# Editing a helical minibinder against Dps

The target is the DNA starvation/stationary phase protection protein Dps.

Target sequence: MIYETRHGLAADVRRQVIRILQAALTDALDVRLAVKQAHWNVKGEQFIALHELFDSFVTPLDDEIDTIAERIATLGGAPDGIAQSVVAGTTLSAYPKDITDGGAHLAALAERFAALGNRLRDAIDQSADLGDADTADLFTAASRLLDKSLWLLEAHLQGPSG

Starting binder: NDEFEEEKRELEEEMQAFNREADQQYQEIMKAGPNGKNGREELAKFEKDYRKESKKLYKRMDELLEAYYAQQ

The two are predicted to dock like this:
């Protein structure tokens, strides 16, 4: 299931790294849809802040999704991003469809951003151990984006007496 | 580490205060009837202004994180 390439990594290494990249891609696509779901459905107090915050995640996340998918292709894989494959492969639970409260949306997104962030962090070590430093660097950048996004989500959940 | 956490907390408090003021202004626009021609124009301007100002806060958060990572 892997295309011929002049890339210097051995085919067995490339197959293993592709599996790591694909798992990350699948969860990232799920999170990407969850972000828009929250953006469309949030109501009530803090509406403008949350509406704009959630939408602000989309472009940076799409850039990382594209980077992950293109790395799969560079290694000789075929990135898989169709909705049916995301449903089958995601490790995330279904995003709640019956909430409008901003705090509920913040918590639901924070849980998912934390889960994806943890996968990306684990993927750094997994890729490095396989000898693919470039993919480990890719996951480091993605992990830092998710850390920023999680900070923004949790900062909106309110500090003490804030 | 302690310095980073203090700056992070201060920026979070600034963001929270900014958002409280923005929410109050948004609610006043909604009470005044946003669906008329003038109301829709006022809401659109408010949303544009909010996006502009919130970007400044997000940029400062980016700068704080970049400084933190540079020390790692």
């Amino acid at each position: 299931m892997i295309y011929e390439t002049r890339h210097g990594l051995a085919a067995d290494v490339r197959r293993q790294v592709i599996r790591i990249l694909q798992a990350a891609l699948t969860d990232a696509l799920d999170v990407r849809l969850a972000v828009k779901q929250a953006h469309w459905n949030v109501k009530g107090e803090q509406f403008i802040a949350l509406h704009e915050l959630f939408d602000s995640f989309v472009t940076p996340l799409d850039d990382e999704i594209d980077t992950i998918a293109e790395r799969i292709a560079t290694l000789g894989g075929a990135p898989d991003g169709i909705a049916q494959s995301v449903v089958a492969g995601t490790t995330l639970s279904a995003y709640p469809k019956d909430i409008t409260d901003g705090g509920a949306h913040l918590a639901a997104l924070a849980e998912r951003f934390a889960a994806l962030g943890n996968r990306l962090r684990d993927a750094i070590d997994q890729s490095a151990d396989l000898g693919d430093a470039d993919t480990a660097d890719l996951f480091t950048a993605a992990s830092r984006l998710l850390d920023k996004s999680l900070w923004l989500l949790e900062a909106h959940l309110q500090g003490p007496s804030g | 580490n302690d310095e980073f956490e203090e700056e992070k907390r201060e920026l979070e408090e600034e963001m929270q205060a900014f958002n409280r003021e923005a929410d109050q202004q948004y609610q006043e626009i909604m009470k005044a009837g946003p669906n008329g021609k003038n109301g829709r124009e006022e809401l659109a301007k408010f949303e544009k202004d909010y996006r502009k100002e919130s970007k400044k806060l997000y940029k400062r958060m980016d700068e704080l994180l970049e400084a933190y990572y540079a020390q790692q």

All structures and outcomes here are computed rather than measured, each effect coming from a comparison of predicted interfaces.

## Arg51 to His

With histidine in place of the binder's Arg51, computed binding is essentially unchanged. Arginine, on helix 2, forms a salt bridge with the target's Glu52. Histidine still lies against that glutamate and hydrogen-bonds to it, apparently a fair exchange. The starting design remains the running best.

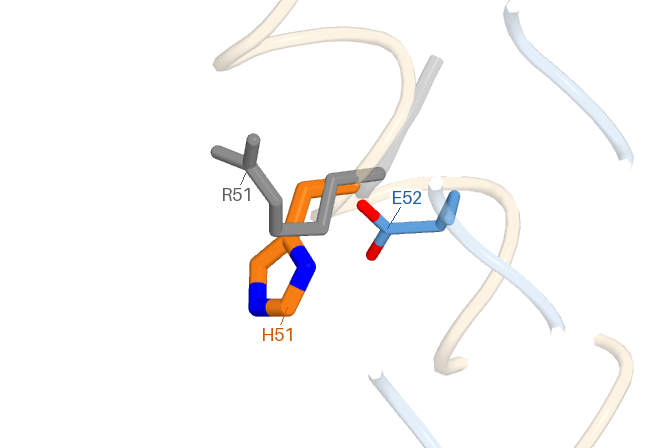
Histidine in place of Arg51 beside target Glu52, with the old side chain gray, the new one orange and target residues blue. Here and below, any dashes link polar atoms that lie close in one sampled model; the description keeps to bonds found in a majority of the models.

## Arg51 to Pro, Met61 to Thr, Leu65 to Asn

Proline in place of Arg51, threonine in place of Met61 and asparagine in place of Leu65 send computed binding sharply down. The original residues touch the target's Glu52, Lys148, Trp151 and Leu152; the mutant cannot be placed reliably. Proline may disrupt helix 2, while the other edits remove hydrophobic surface.

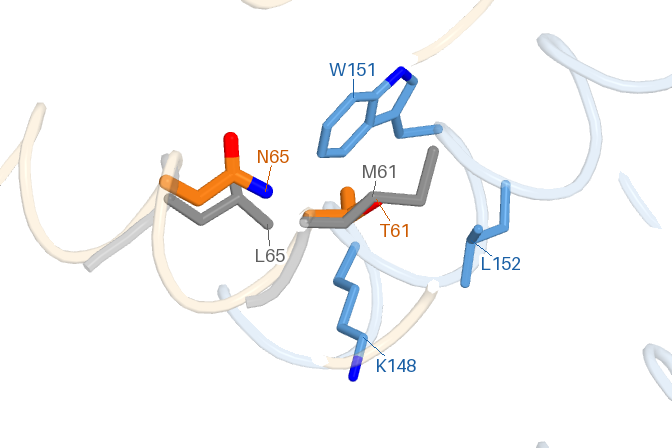
Asn65 and Thr61 overlaid on the earlier pose, with target Lys148, Trp151 and Leu152.

## Asn19 to Asp, Tyr69 to Gln

Computed binding falls steeply with aspartate in place of Asn19 and glutamine in place of Tyr69. Asn19, on helix 1, touches the target's Ala49 and hydrogen-bonds to its His156, while Tyr69 rests on its Arg144. A charge at 19 may be unwelcome, but no dependable complex emerges to show it.

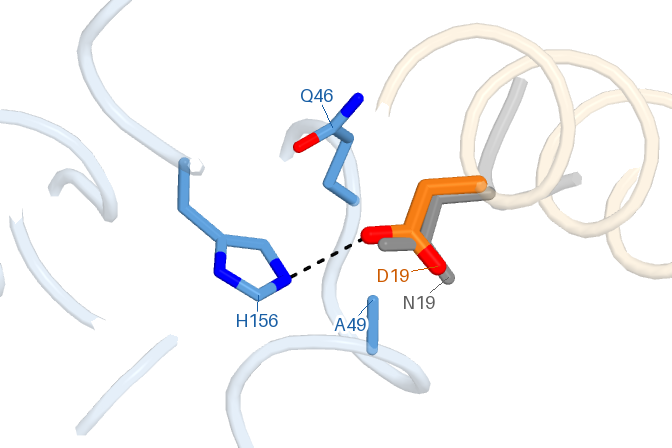
Aspartate in place of Asn19, with target Gln46, Ala49 and His156.

## Arg20 to Tyr, Gln27 to Arg, Glu47 to Gln

Tyrosine in place of Arg20, arginine in place of Gln27 and glutamine in place of Glu47 leave computed binding about level. Position 20 makes no lasting contact, and 47 stays against target Ile48. Arg27 gains a salt bridge to target Glu45 and Tyr69 a hydrogen bond to target Asp147, perhaps offset by Gln16 losing its bond to the target backbone.

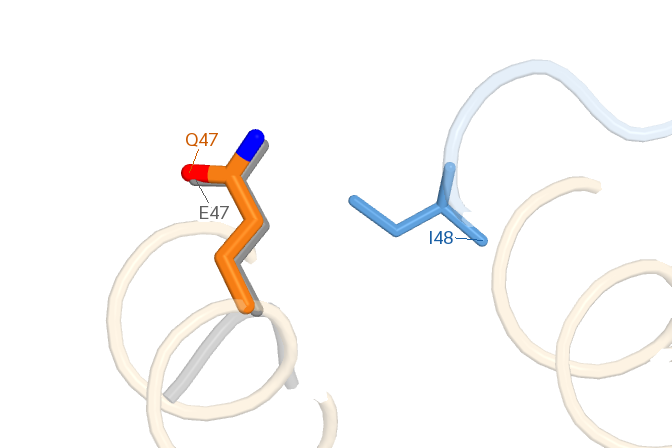
Glutamine in place of Glu47, with target Ile48.

## Lys8 to Arg, Arg20 to Met, Glu47 to Thr

This mutant has arginine in place of Lys8, methionine in place of Arg20 and threonine in place of Glu47, and computed binding hardly moves. Arginine's long side chain lies on the target's Trp151 as lysine's does. Met20 and Thr47 only graze the target.

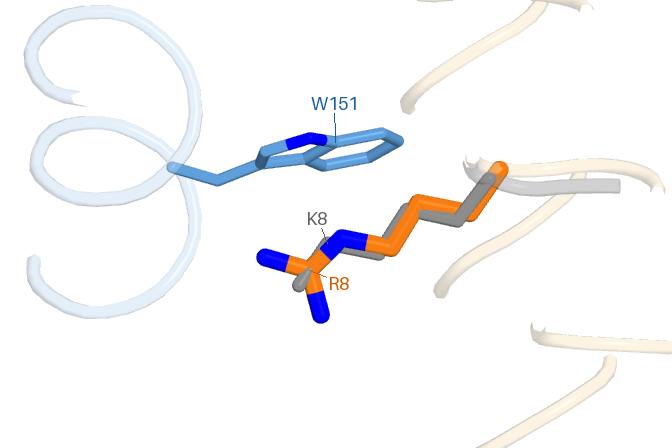
Arginine in place of Lys8, with target Trp151.

## Glu12 to Gln, Arg51 to Met, Tyr58 to Phe

With glutamine in place of Glu12, methionine in place of Arg51 and phenylalanine in place of Tyr58, computed binding goes down. Gln12 hydrogen-bonds to target Trp151 and Gln158, but its packing moves from Trp151 to Ala155. Met51 cannot keep the salt bridge, and Asp62 stops leaning on target Lys148. Phe58 retains its contacts, so the cost may lie elsewhere.

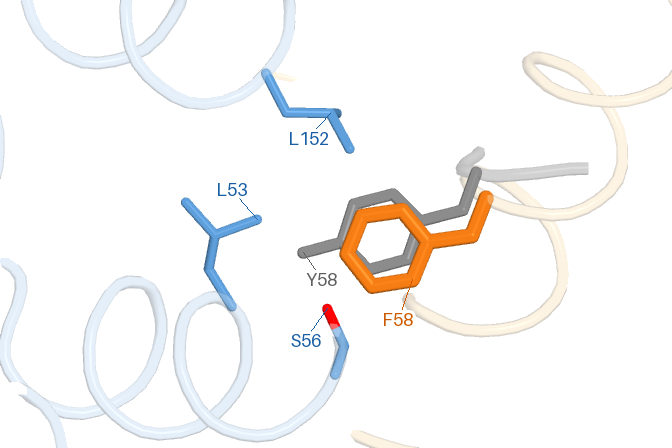
Phenylalanine in place of Tyr58, with target Leu53, Ser56 and Leu152.

## Asp23 to Arg, Leu64 to Phe

Computed binding holds steady with arginine in place of Asp23 and phenylalanine in place of Leu64. Position 23 trades a hydrogen bond to the backbone of target Gln46 for contact with neighbouring Glu45, while Phe64 settles on target Trp151, which leucine only brushes. Gain and loss may cancel.

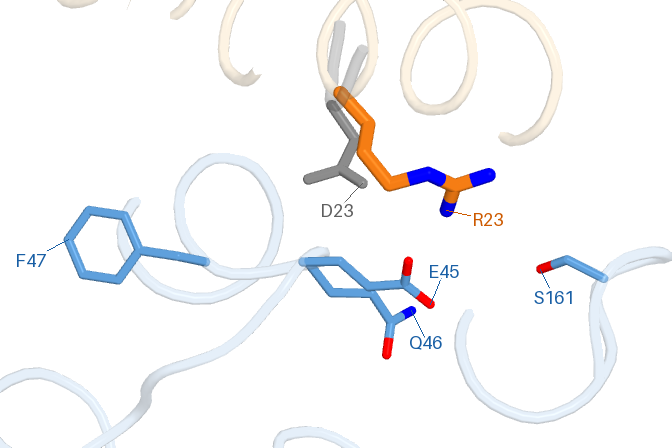
Arginine in place of Asp23, with target Glu45, Gln46, Phe47 and Ser161.

## Asp62 to Ser, Tyr69 to Trp

Serine in place of Asp62 and tryptophan in place of Tyr69 take computed binding up, and this mutant replaces the starting design as the running best. Ser62 stays against the target's Lys148, with a hydrogen bond replacing the salt bridge. Trp69 rests on target Arg144, where a broader ring could suit the flat, positive guanidinium group, though either edit could be responsible.

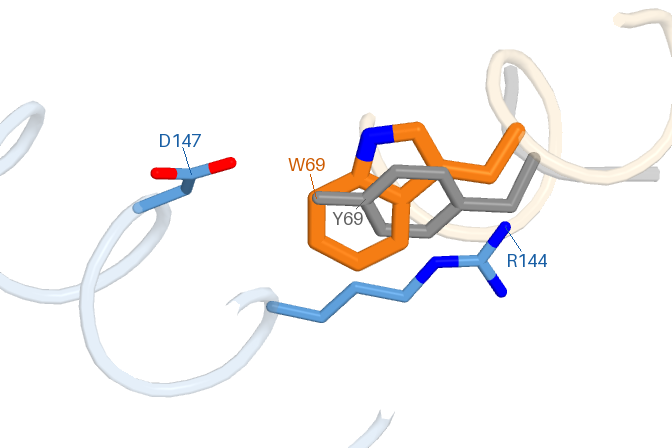
Tryptophan in place of Tyr69, with target Arg144 and Asp147.

## Lys8 to Gln, Leu65 to Arg

With glutamine in place of Lys8 and arginine in place of Leu65, computed binding plunges. Both original residues touch the target's Trp151, and Leu65 also meets its Lys148. The mutant has no reliable placement, but a positive charge beside that lysine is a plausible problem.

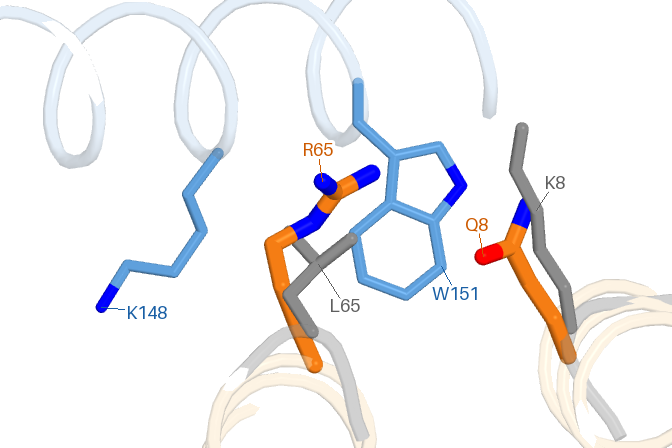
The Arg65 and Gln8 edits, with target Lys148 and Trp151.

## Lys8 to Gln, Glu47 to Asp, Leu65 to Ile

Glutamine in place of Lys8, aspartate in place of Glu47 and isoleucine in place of Leu65 bring computed binding far down. Gln8 and Ile65 keep the same target partners and Asp47 skims target Ile48, yet the binder shifts position. The contacts do not explain so large a loss.

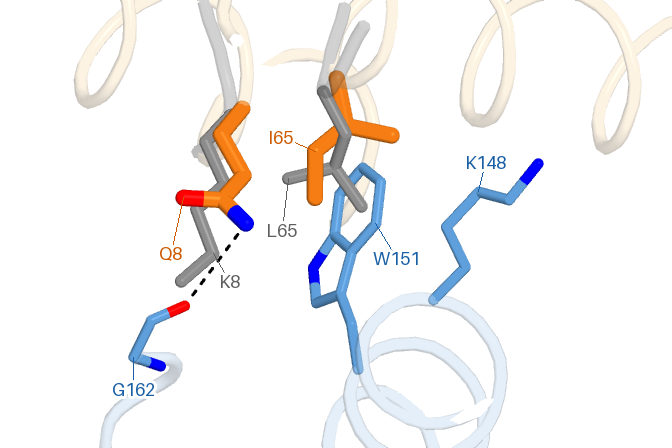
The Ile65 and Gln8 edits, with target Lys148, Trp151 and Gly162.

## Lys8 to Leu, Tyr58 to Gly

Computed binding drops heavily with leucine in place of Lys8 and glycine in place of Tyr58. Glycine removes the ring covering the target's Leu53 and Leu152 and probably loosens helix 2. The mutant's docking is uncertain, and Leu8 may share the blame.

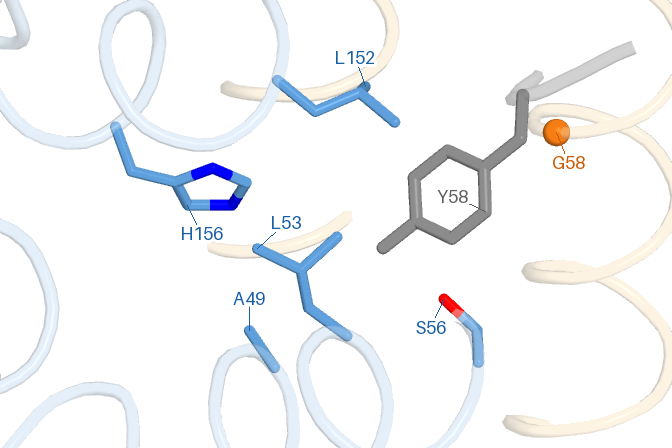
Glycine in place of Tyr58, with target Ala49, Leu53, Ser56, Leu152 and His156.

## Phe46 to Leu

With leucine in place of Phe46, computed binding goes up, and the edit joins the running best. Both side chains reach from helix 2 to the target's Ile48, so the contacts alone give no reason. Leucine may simply fit that branched aliphatic residue more snugly.

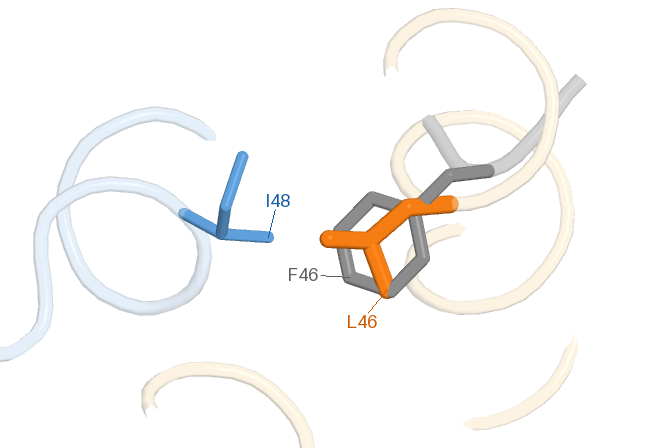
Leucine in place of Phe46, with target Ile48.

## Trp69 to Ile

Isoleucine in place of Trp69 lowers computed binding. In the running best, tryptophan spans the target's Arg144, Asp147 and Lys148; isoleucine scarcely reaches Arg144. Leu65 picks up Asp147, but Lys148 loses its hydrogen bond from binder Ser62 and its packing with binder Glu66. A broad ring seems to support this whole end of the interface.

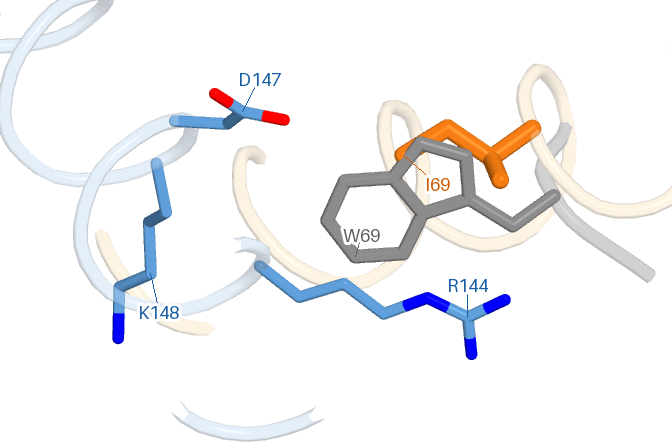
Isoleucine in place of Trp69, with target Arg144, Asp147 and Lys148.

## Leu65 to Asn

Asparagine in place of Leu65 drives computed binding far down. Leucine lies against the target's Lys148 and Trp151, whereas asparagine only brushes the lysine, which also loses contact with binder Glu66 and Trp69. This lone edit argues for nonpolar packing at 65, and the earlier isoleucine mutant hints that shape matters too.

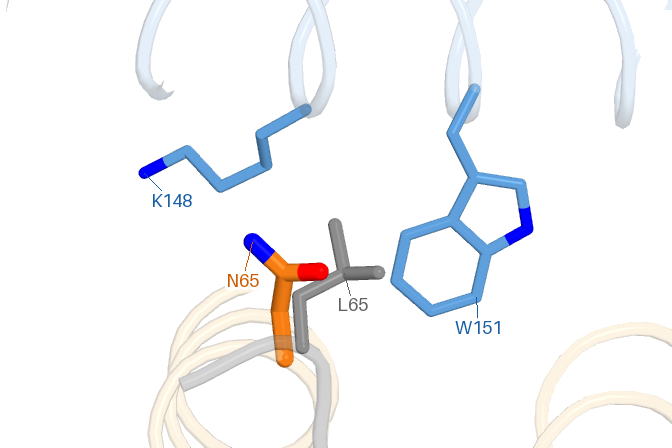
Asparagine in place of Leu65, with target Lys148 and Trp151.

## Gln16 to Thr, Leu43 to Ile, Tyr58 to Val

Computed binding goes down with threonine in place of Gln16, isoleucine in place of Leu43 and valine in place of Tyr58. Thr16 loses the hydrogen bond to the backbone of target Ala155, and Ile43 gives up a marginal contact. Val58 no longer covers the two target leucines, and Glu66 loses its salt bridge to target Lys148. Shorter reach at 16 and 58 is a likely cause.

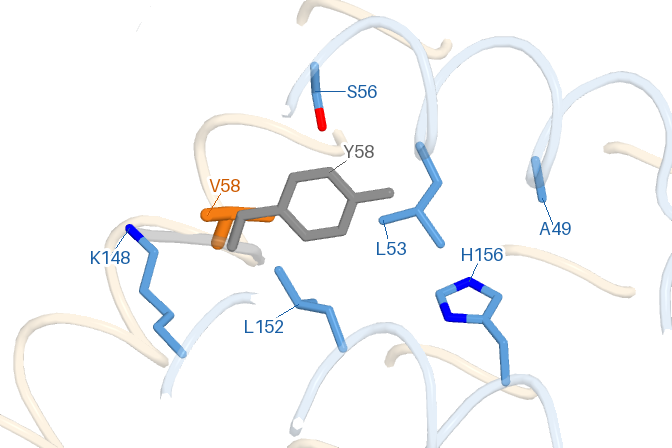
Valine in place of Tyr58, with target residues including Leu53, Lys148 and Leu152.

## Met15 to Tyr, Asn19 to Asp, Tyr26 to Phe

Tyrosine in place of Met15, aspartate in place of Asn19 and phenylalanine in place of Tyr26 cut computed binding severely. These helix 1 positions normally meet target residues 47 to 49, Ala155 and His156, but the mutant yields no trustworthy arrangement. Asp19 appears in a second large loss, although crowding by Tyr15 could also contribute.

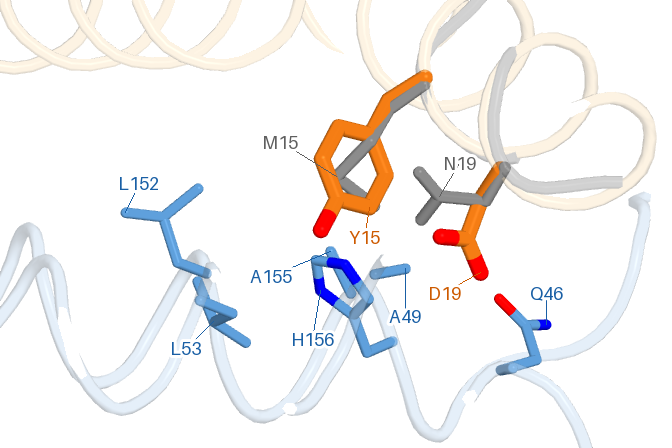
Tyr15 and Asp19 overlaid on the earlier pose, with target residues including Ala49, Ala155 and His156.

## Met15 to Leu, Glu47 to Gln, Arg51 to Lys

With leucine in place of Met15, glutamine in place of Glu47 and lysine in place of Arg51, computed binding rises, and all three enter the running best. Leu15 keeps target His156 but releases Ala155, Gln47 remains peripheral, and Lys51 touches target Glu52 without a salt bridge. These contacts do not account for the gain, and no edit can be singled out.

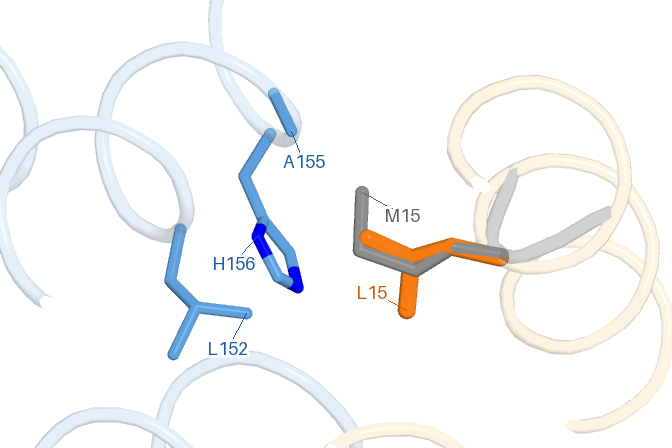
Leucine in place of Met15, with target Leu152, Ala155 and His156.

## Gln24 to Lys

Lysine in place of Gln24 makes no appreciable difference to computed binding. Neither side chain at this helix 1 position engages the target consistently, and glutamine stays.

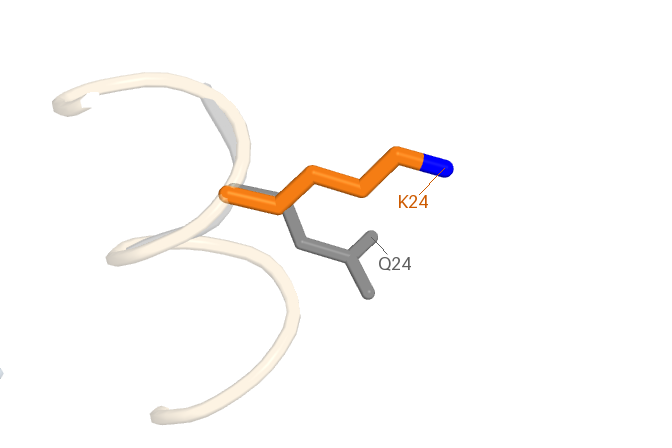
Lysine in place of Gln24, with no target residue near enough to draw.

## The resulting design and what Dps favors

The overall best carries Leu15, Leu46, Gln47, Lys51, Ser62 and Trp69, and its computed binding is far above that of the start, with a confidently predicted interface.

Final binder: NDEFEEEKRELEEELQAFNREADQQYQEIMKAGPNGKNGREELAKLQKDYKKESKKLYKRMSELLEAYWAQQ

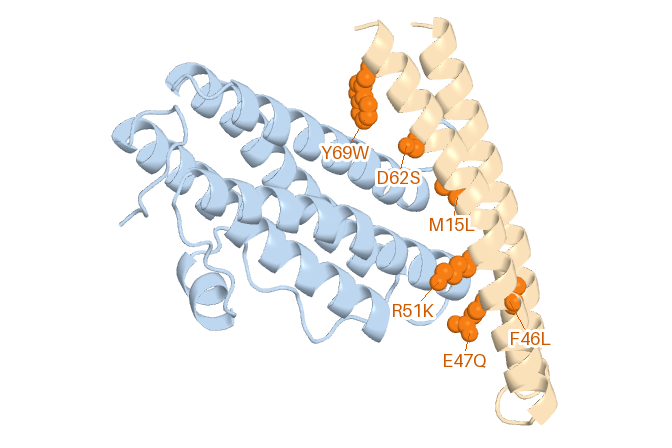
The final complex, with the target pale blue, the binder pale orange and the changed side chains as orange spheres.

The predictions favor a hydrophobic stripe along helix 2: an aromatic ring at 58 over the target's Leu53 and Leu152, with Met61 and Leu65 against its Trp151. Leu65 has the clearest support, and tryptophan at 69 is preferred to isoleucine beside target Arg144. At the other end, target Ile48 favors leucine over phenylalanine at binder position 46, and also meets binder Tyr26 and Tyr50, neither tested alone.

On helix 1, the favored design keeps Lys8 and Glu12 on target Trp151, Leu15 and a neutral Asn19 at target His156, and Gln16 and Asp23 hydrogen-bonded to the target backbone. Salt bridges from 51 and 62 appear dispensable, and positions 20, 24 and 47 tolerate some change.

The predictions disfavor a polar residue at 65. On the weaker evidence of combined edits, they also argue against arginine or isoleucine there, small side chains at 58, aspartate at 19, and proline or glycine within helix 2.